The target is a YCII-related domain-containing protein from Actinomycetota, and the sequence studied here may be a single domain of it. The binding site combines a helical surface, bearing both nonpolar and polar side chains, with neighbouring loops and glycine-rich strands.

Target sequence: MAQYLLSVWHDEDYSNAFETTPPEVIERLHAQVGALNADMEKKGAWVFGGGLVPASSATVVRPGTDGDVSITDGPYAEAKEMMGGFWVIEAPDLDSALEWTRRAALACEGAVELRPFQDG

Starting binder, a 119-residue nanobody: QVQLVESGGGLVQPGGSLRLSCAASGSIDSLFLIGWYRQAPGEQRESVASMVLGETPLYADSVKGRFTISRDNAKNTVALQMNSLKPEDTAVYYCHALGFFSRGGGSYWGQGTQVTVSS

The two are predicted to dock like this:
């Protein structure tokens, strides 16, 4: 069994987009993701997961000279898409993990990135 | 488990105001949304107002401009300020929370609090 990161990505304007999103759309997405989560648990694939606050709440710490650091508010890079949430799953192989990822993308109605964990 | 407890309901005259509060207890990590639904007798439960990702308010069209949702981080509470109340706002108001990346489905409901707008 190997572990995989499934990360959900959204536009940098993610929080603002929800100001116009009908509540029924949010409820549909929640039901779809909830059903996926339940199946992950039932089949022993669920390791853990989490939703992230908007990227505007991020903080970056960089090493400086002579042991100093710099601290910058905001996300690491000025990217057009940011990670909004993730699953860590356990699956027997990449094909199985990809099937979970396909279901996750359909359930979220958005892009989901599959990344294998390094061997421990 | 998350527990949600509503307060602040009551009887008020048309044009009046009420403030509802929802206190959340338990582990509420990864909550995507917390907010308010209402149900009038014989009707389906409907969304009223919610806080998405703890900061983005969403409102039903019927309450925009009259209701304001806010969060008190110190008390882990979400409040609904209801102004210019109308008889059609009469309903049981429920606190509701959703999480997308949590075990157990991630959907939680309070017991409800009655709001009655009547002359």
């Amino acid at each position: 069994m190997a572990q995989y990161l499934l990360s959900v990505w959204h536009d940098e304007d993610y929080s603002n987009a929800f100001e116009t999103t009908p509540p029924e759309v949010i409820e549909r997405l929640h039901a779809q993701v909830g059903a996926l989560n339940a199946d992950m648990e039932k089949k022993g694939a669920w390791v853990f997961g989490g939703g992230l606050v908007p990227a505007s709440s991020a903080t970056v710490v960089r090493p400086g000279t002579d042991g100093d650091v710099s601290i910058t508010d905001g996300p690491y890079a000025e990217a057009k898409e940011m990670m909004g949430g993730f699953w860590v799953i356990e699956a027997p192989d990449l094909d199985s993990a990809l099937e979970w990822t396909r279901r996750a993308a359909l359930a979220c109605e958005g892009a989901v990135e599959l990344r294998p964990f390094q061997d421990g | 488990q998350v527990q949600l407890v509503e307060s602040g309901g009551g009887l008020v005259q048309p044009g009046g105001s009420l403030r509802l509060s929802c206190a959340a207890s338990g582990s509420i990590d990864s909550l995507f949304l917390i907010g308010w639904y209402r149900q009038a007798p014989g009707e389906q439960r409907e969304s009223v107002a919610s806080m998405v990702l703890g900061e983005t308010p969403l409102y039903a069209d019927s309450v925009k401009g009259r209701f304001t949702i806010s969060r008190d981080n110190a008390k882990n509470t979400v409040a609904l300020q209801m102004n210019s109340l109308k008889p059609e706002d009469t309903a049981v108001y429920y606190c509701h929370a959703l999480g997308f990346f949590s075990r157990g489905g991630g959907s939680y409901w309070g017991q409800g609090t009655q709001v009655t707008v009547s002359s």

Numbering runs sequentially along each chain and follows no antibody scheme. In the starting model, the binder's CDR1 and CDR2 loops lie around target Tyr14, Phe18 and Ile26, while CDR3 follows the helical stretch from Leu29 to Glu41 and reaches the strands. All structures and outcomes described here are computed predictions, and none rests on a binding measurement. Each round makes substitutions in the binder and compares the result with the baseline, the best design so far.

## Round 1: L98R, R103P and G105S

Together, the CDR3 substitutions L98R, R103P and G105S are predicted to impair binding. In the baseline, Leu98 rests on target His30, the Gly105 backbone hydrogen-bonds to that histidine, and Arg103 forms a salt bridge with target Glu41. Proline cannot supply that charge and restricts the loop, but the variant has no reliable pose from which to assign a cause.

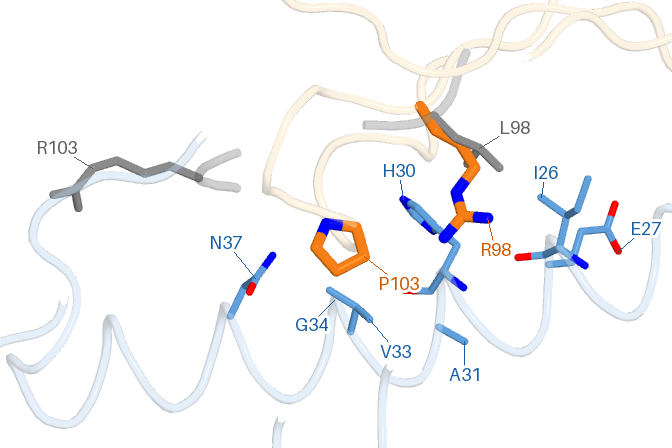
R103P and L98R are overlaid on the earlier pose, with old side chains in gray, new ones in orange and target residues, including His30 and Asn37, in blue. Dashes in these pictures mark polar contacts in a single prediction; the text counts only contacts that most of the models share.

## Round 2: R103Q and S107Y

With R103Q and S107Y in CDR3, the design ranks worse. Arg103 lies against target Glu41 and Trp46, whereas Ser107 only grazes target His30. Neutral glutamine gives up the salt bridge and tyrosine adds bulk. Either could matter, and the new contacts are uncertain.

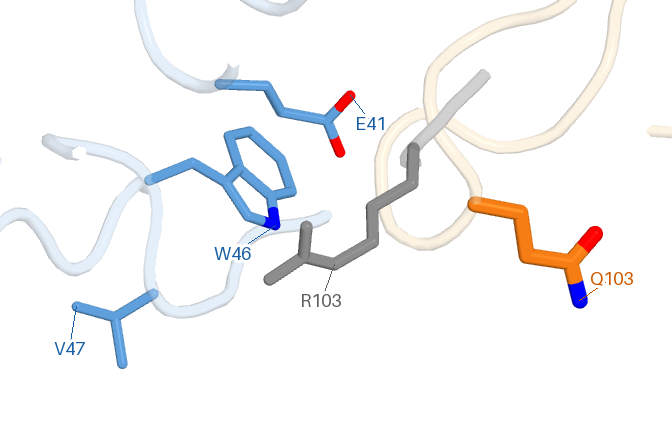
R103Q is shown beside target Glu41, Trp46 and Val47.

## Round 3: F100M

Computed binding goes down with the single CDR3 substitution F100M. The Phe100 ring sits against target Leu29, His30 and Val33, and the methionine variant cannot be placed with confidence. Both side chains are hydrophobic, so the shape and rigidity of the ring probably count.

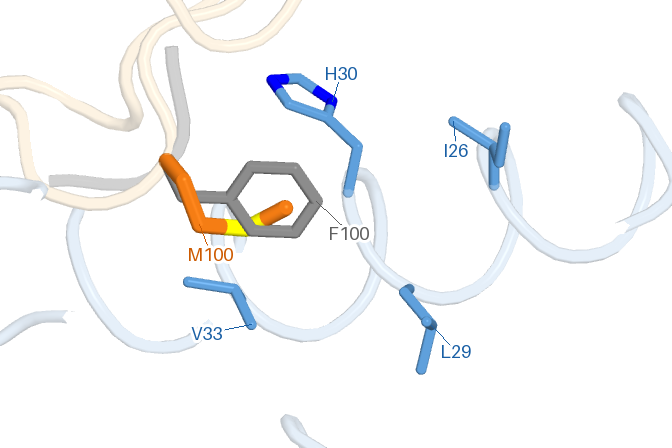
F100M appears with target Ile26, Leu29, His30 and Val33.

## Round 4: L53Y, G106R and S107D

A variant combining L53Y in CDR2 with G106R and S107D in CDR3 scores below the baseline. Leu53 ordinarily meets target Tyr14 and Pro54, while the Gly106 backbone bonds to target His30, which Ser107 brushes. The larger tyrosine or the loss of glycine's flexibility may be unfavourable, although the pose is unresolved and the three effects cannot be separated.

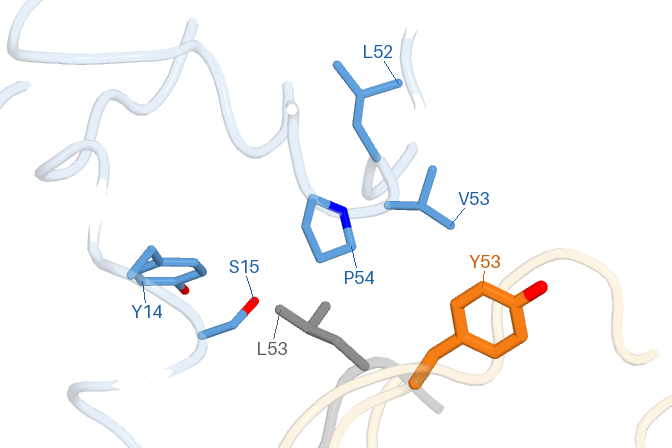
L53Y is superimposed on the earlier pose near target Tyr14, Ser15 and Pro54.

## Round 5: L53D and R103H

Predicted binding is weaker with L53D and R103H. Aspartate puts a charge where leucine makes nonpolar contact with target Tyr14 and Pro54. Histidine, shorter than arginine and mostly neutral, is unlikely to preserve the salt bridge to target Glu41. Both explanations are inferences, since no dependable complex emerges.

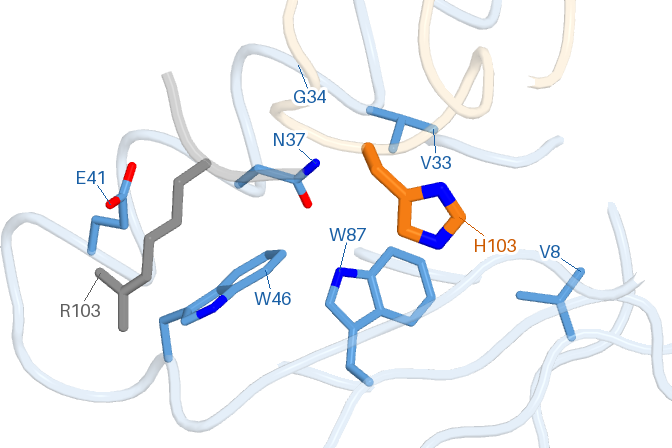
R103H is laid onto the earlier pose beside target Asn37, Glu41 and Trp46.

## Round 6: S102T and S107D

The CDR3 pair S102T and S107D is predicted to improve binding. Thr102, like the serine it replaces, makes only marginal contact with target Asn37 and Trp46. Asp107 settles against target His30, which Ser107 hardly reaches. A carboxylate is a plausible partner for histidine, though the branched threonine might also steady the loop. Both substitutions enter the baseline.

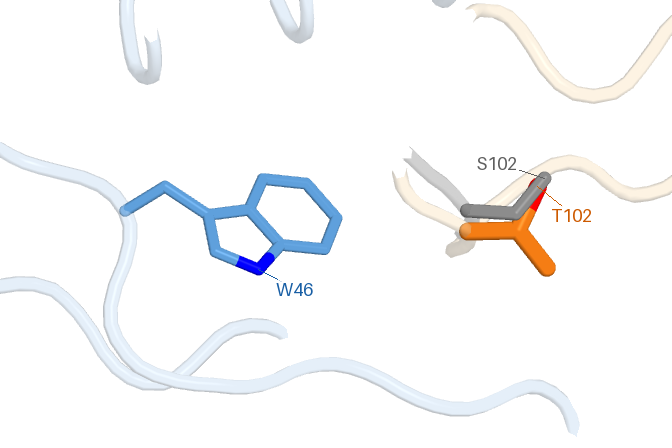
S102T is shown next to target Trp46.

## Round 7: F32L, F100V and G106R

The design ranks far worse with F32L in CDR1 and F100V and G106R in CDR3. Phe32 covers target Phe18 and Ile26, and Phe100 lies along target Leu29, His30 and Val33. Smaller side chains probably fill these patches less well, and arginine may disturb the backbone bond from Gly106 to target His30. The variant's own placement is uncertain.

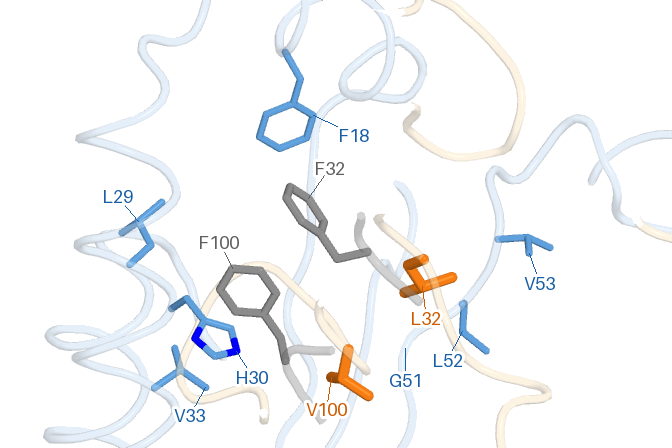
F100V and F32L are overlaid on the earlier pose near target Phe18, Leu29, His30 and Val33.

## Round 8: L53W and F101S

Computed binding goes down sharply with L53W in CDR2 and F101S in CDR3. Phe101 lies on the target strands, touching Val8, Gly49 to Gly51, Gly85, Phe86 and Trp87. Glycines leave the backbone accessible to a flat ring, and serine is too small and polar to take its place. Tryptophan may also crowd the Leu53 site, now bounded by target Tyr14, Ser15, Phe18 and Pro54. No trustworthy pose is available to check either idea.

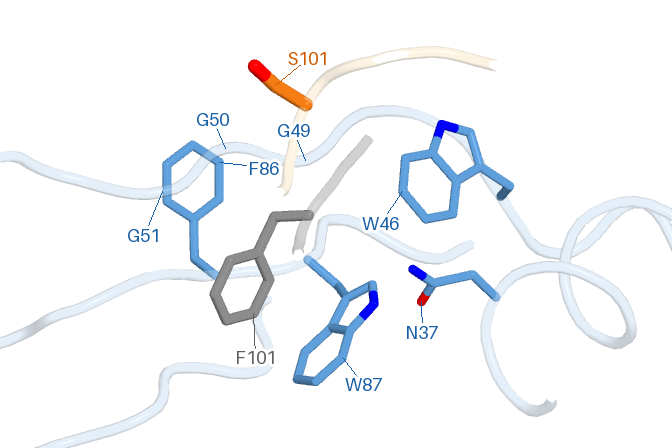
F101S is superimposed on the earlier pose by target Gly49 to Gly51, Phe86 and Trp87.

## Round 9: V52I, F101S and G105L

Combining V52I in CDR2 with F101S and G105L in CDR3 makes predicted binding much weaker. In the baseline, Val52 touches target Phe18 and the Gly105 backbone bonds to target His30. This variant also lacks a convincing pose. Loss of the Phe101 ring from the target strands is shared with the previous round, making it a likely contributor, although it is not tested alone.

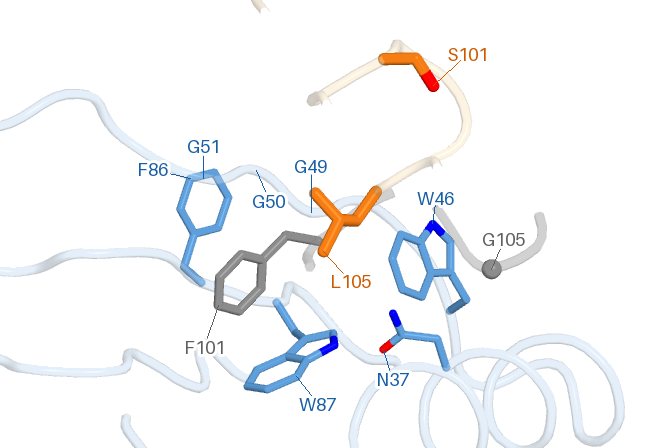
F101S and G105L are laid onto the earlier pose, with target Asn37, Trp46, Gly50 and Trp87 drawn.

## Round 10: L98G and G99D

The adjacent CDR3 substitutions L98G and G99D score below the baseline. Gly98 retains little of leucine's contact with target His30, while Asp99 keeps the backbone hydrogen bond to it. Elsewhere, binder Gly104 and Gly105 lose their bonds to target Glu41 and His30, and Phe32 leaves target Ile26. New contacts from binder Leu33, Leu58 and Arg103 apparently do not compensate.

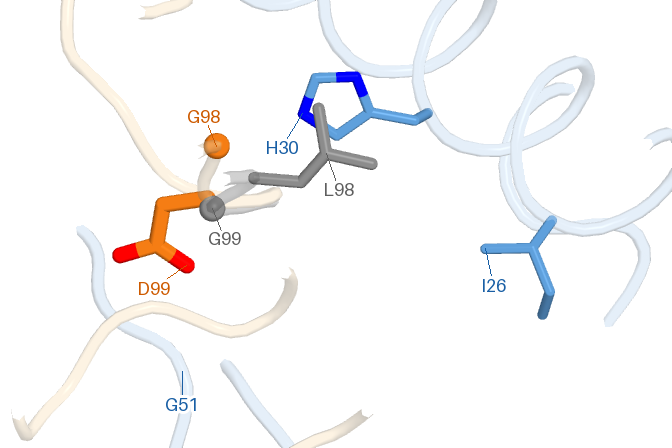
G99D and L98G appear with target Ile26, His30 and Gly51.

## Round 11: V52I, T56S and G99K

Computed binding goes up with V52I and T56S in CDR2 and G99K in CDR3. Ile52 keeps valine's contact with target Phe18 and, with one more carbon, also reaches target Ile26. Ser56 hydrogen-bonds to target Ser15, replacing threonine's contact with target Glu19. Lys99 preserves the backbone bond to target His30, although Asp107 no longer rests on that residue. Fuller hydrophobic coverage and the new bond may both help, and all three substitutions are carried forward.

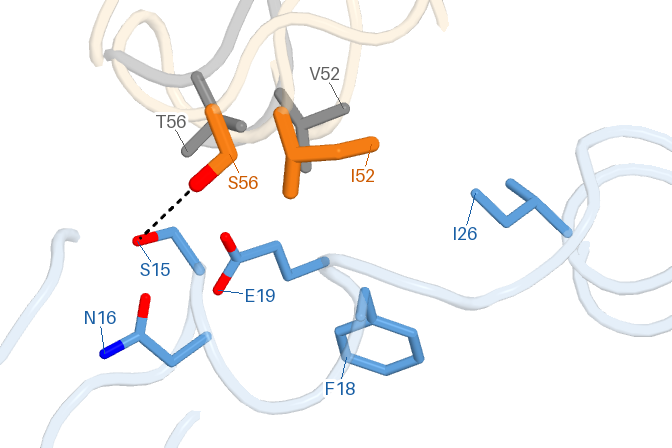
T56S and V52I are shown with target Ser15, Phe18, Glu19 and Ile26.

## Round 12: L33I and L58V

L33I in CDR1 and L58V in CDR2 are together predicted to impair binding. Residue 33 touches target Ile26 in either form, but the shorter Val58 loses leucine's glancing contacts with target Glu19, Thr21 and Ile26. Other CDR2 contacts rearrange, with Leu53 exchanging target Tyr14 for target Val53 and Ser56 gaining a bond to target Glu19. These mixed changes do not clearly explain the outcome.

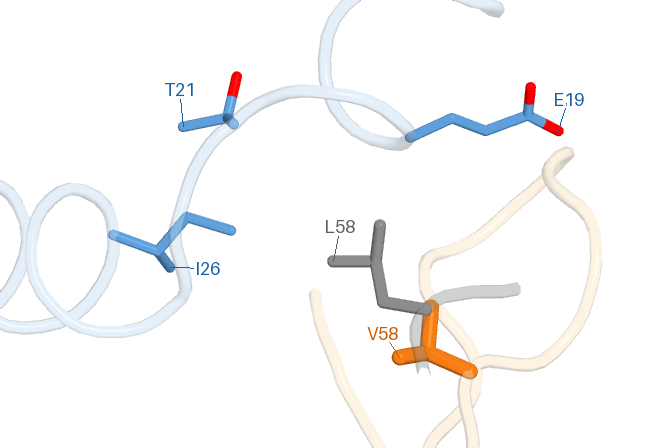
L58V appears beside target Glu19, Thr21 and Ile26.

## Round 13: F100M

Applied alone to the current baseline, F100M again ranks worse. Met100 keeps the contacts with target Leu29, His30 and Val33 and the backbone bond to target Asn37, to which binder Thr102 now also bonds. The contacts therefore do not account for the decline. A flexible chain may simply fit this surface less snugly than a ring.

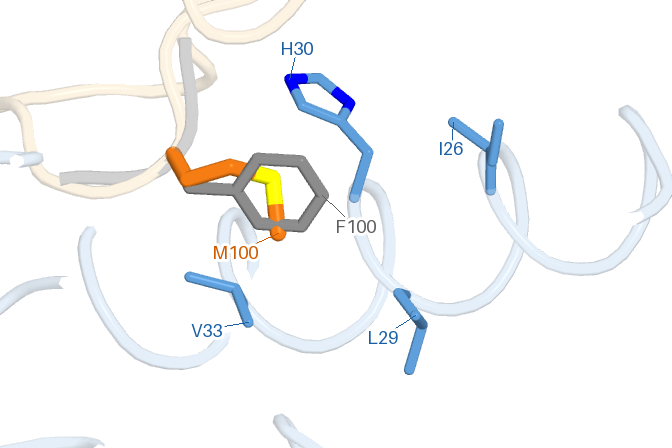
F100M is shown against target Ile26, Leu29, His30 and Val33.

## Round 14: L98R and F101W

With L98R and F101W in CDR3, the design scores far below the baseline. Arginine brings a positive charge to leucine's nonpolar contact with target His30. Tryptophan keeps position 101 aromatic but may be too large for the space by target Gly50, Gly51 and Trp87. The modelled complex is too uncertain to distinguish these possibilities.

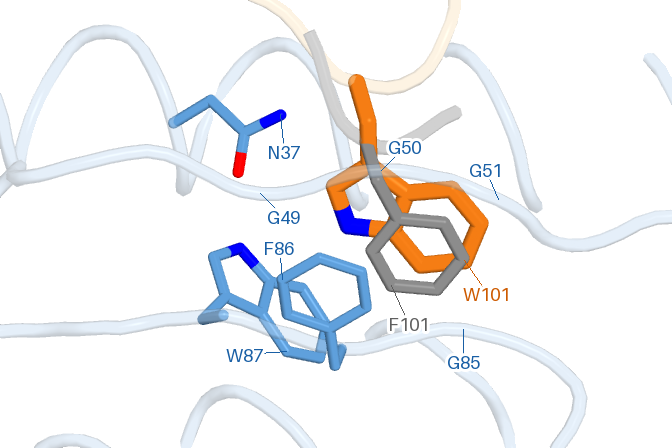
F101W appears among target Gly49 to Gly51 and Gly85 to Trp87.

## Round 15: L53Y and F100L

Predicted binding is much weaker with L53Y in CDR2 and F100L in CDR3. The first adds a bulky polar ring where leucine meets target Tyr14 and Pro54, and the second removes the ring beside target Leu29, His30 and Val33. No secure pose results. The outcome fits a preference for Phe100, though tyrosine may share the responsibility.

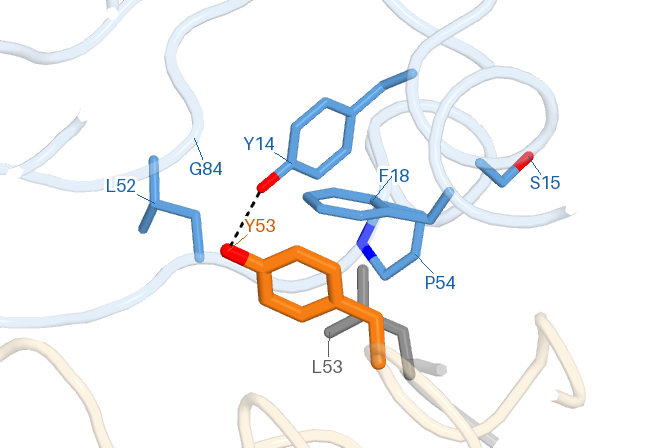
L53Y is shown near target Tyr14, Phe18 and Pro54.

## Round 16: L98W

The single CDR3 substitution L98W makes predicted binding stronger. Whereas leucine touches only target His30, the broad indole spans His30 and Val33. The pose shifts, bringing binder Leu53, Leu58 and Phe100 onto target Phe18, Ile26 and Cys108, respectively. Hydrogen bonds from binder Tyr37 to target Glu27 and from Lys99 to target His30 are lost, as is the contact of Leu53 with target Pro54. The added nonpolar packing seems to outweigh these losses, and Trp98 joins the baseline.

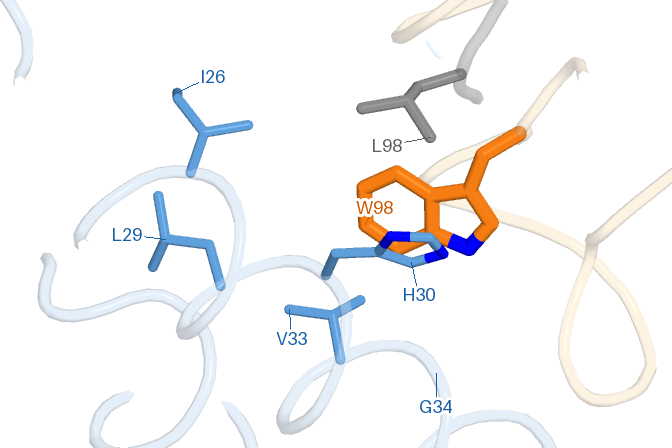
L98W appears with target Ile26, Leu29, His30, Val33 and Gly34.

## Round 17: F101T and R103W

The CDR3 pair F101T and R103W is predicted to impair binding severely. Threonine is unlikely to cover the target strands as Phe101 does, and tryptophan removes the positive charge that Arg103 holds beside target Glu41 and Trp46. The variant cannot be positioned reliably, but the result agrees with earlier rounds that alter either residue.

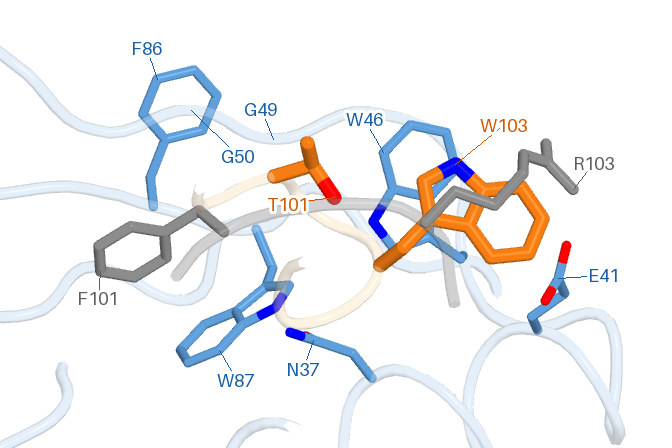
R103W and F101T are overlaid on the earlier pose near target Glu41, Trp46, Gly50 and Trp87.

## Round 18: I52V, F100M and D107R

The design ranks far worse with I52V in CDR2 and F100M and D107R in CDR3. In the baseline, Ile52 bridges target Phe18 and Ile26, Phe100 meets target Val33 and Cys108, and Asp107 hydrogen-bonds to target His30. The substitutions shorten the first, remove the ring of the second and reverse the charge of the third. Their costs may accumulate, although the new arrangement is undetermined.

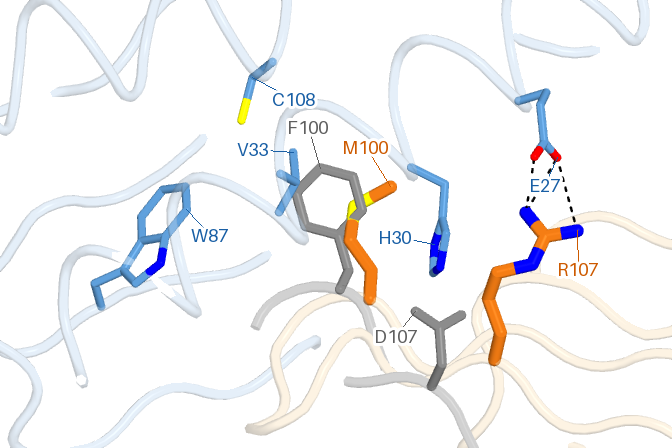
F100M and D107R are shown with target Glu27, His30, Val33 and Cys108.

## The resulting design

The best design overall comes from round 16 and ranks far better than the starting nanobody. It carries V52I, T56S, L98W, G99K, S102T and S107D.

Final sequence: QVQLVESGGGLVQPGGSLRLSCAASGSIDSLFLIGWYRQAPGEQRESVASMILGESPLYADSVKGRFTISRDNAKNTVALQMNSLKPEDTAVYYCHAWKFFTRGGGDYWGQGTQVTVSS

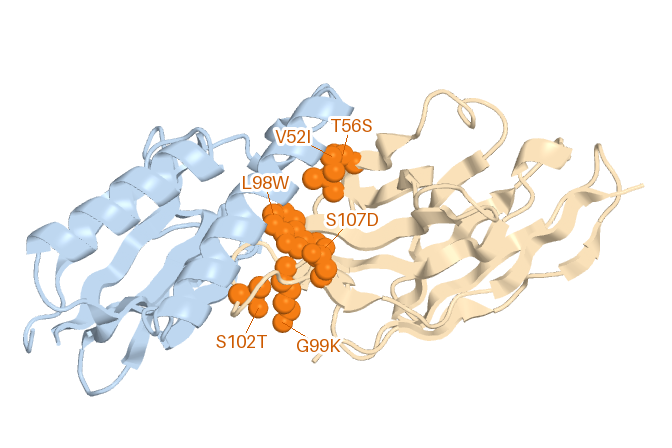
The final complex is shown with the target in pale blue, the binder in pale orange and the side chains that differ from the start as orange spheres.

## What the target wants from a binder

The predictions favour an aromatic core in CDR3: Trp98 across target His30 and Val33, Phe100 against target Val33 and Cys108, and Phe101 on the glycine-rich strands. Single substitutions support tryptophan over leucine at 98 and phenylalanine over methionine at 100. The case for Phe101 rests on its extensive contacts and on the large declines in every combination that replaces it.

A second hydrophobic patch, formed by target Tyr14, Phe18, Pro23 and Ile26, is covered by binder Phe32 and the aliphatic Leu33, Ile52, Leu53 and Leu58. The favoured polar arrangement places Arg103 by target Glu41 and Trp46 and Asp107 by target His30, with backbone hydrogen bonds from Phe100 and Thr102 to target Asn37 and Trp46.

The predictions disfavour nonaromatic residues at binder position 100. On the less direct evidence of combined substitutions, they also argue against small polar residues or tryptophan at 101, glycine or arginine at 98, aspartate or large rings at 53, loss of arginine at 103, and replacement of the glycines at 105 and 106.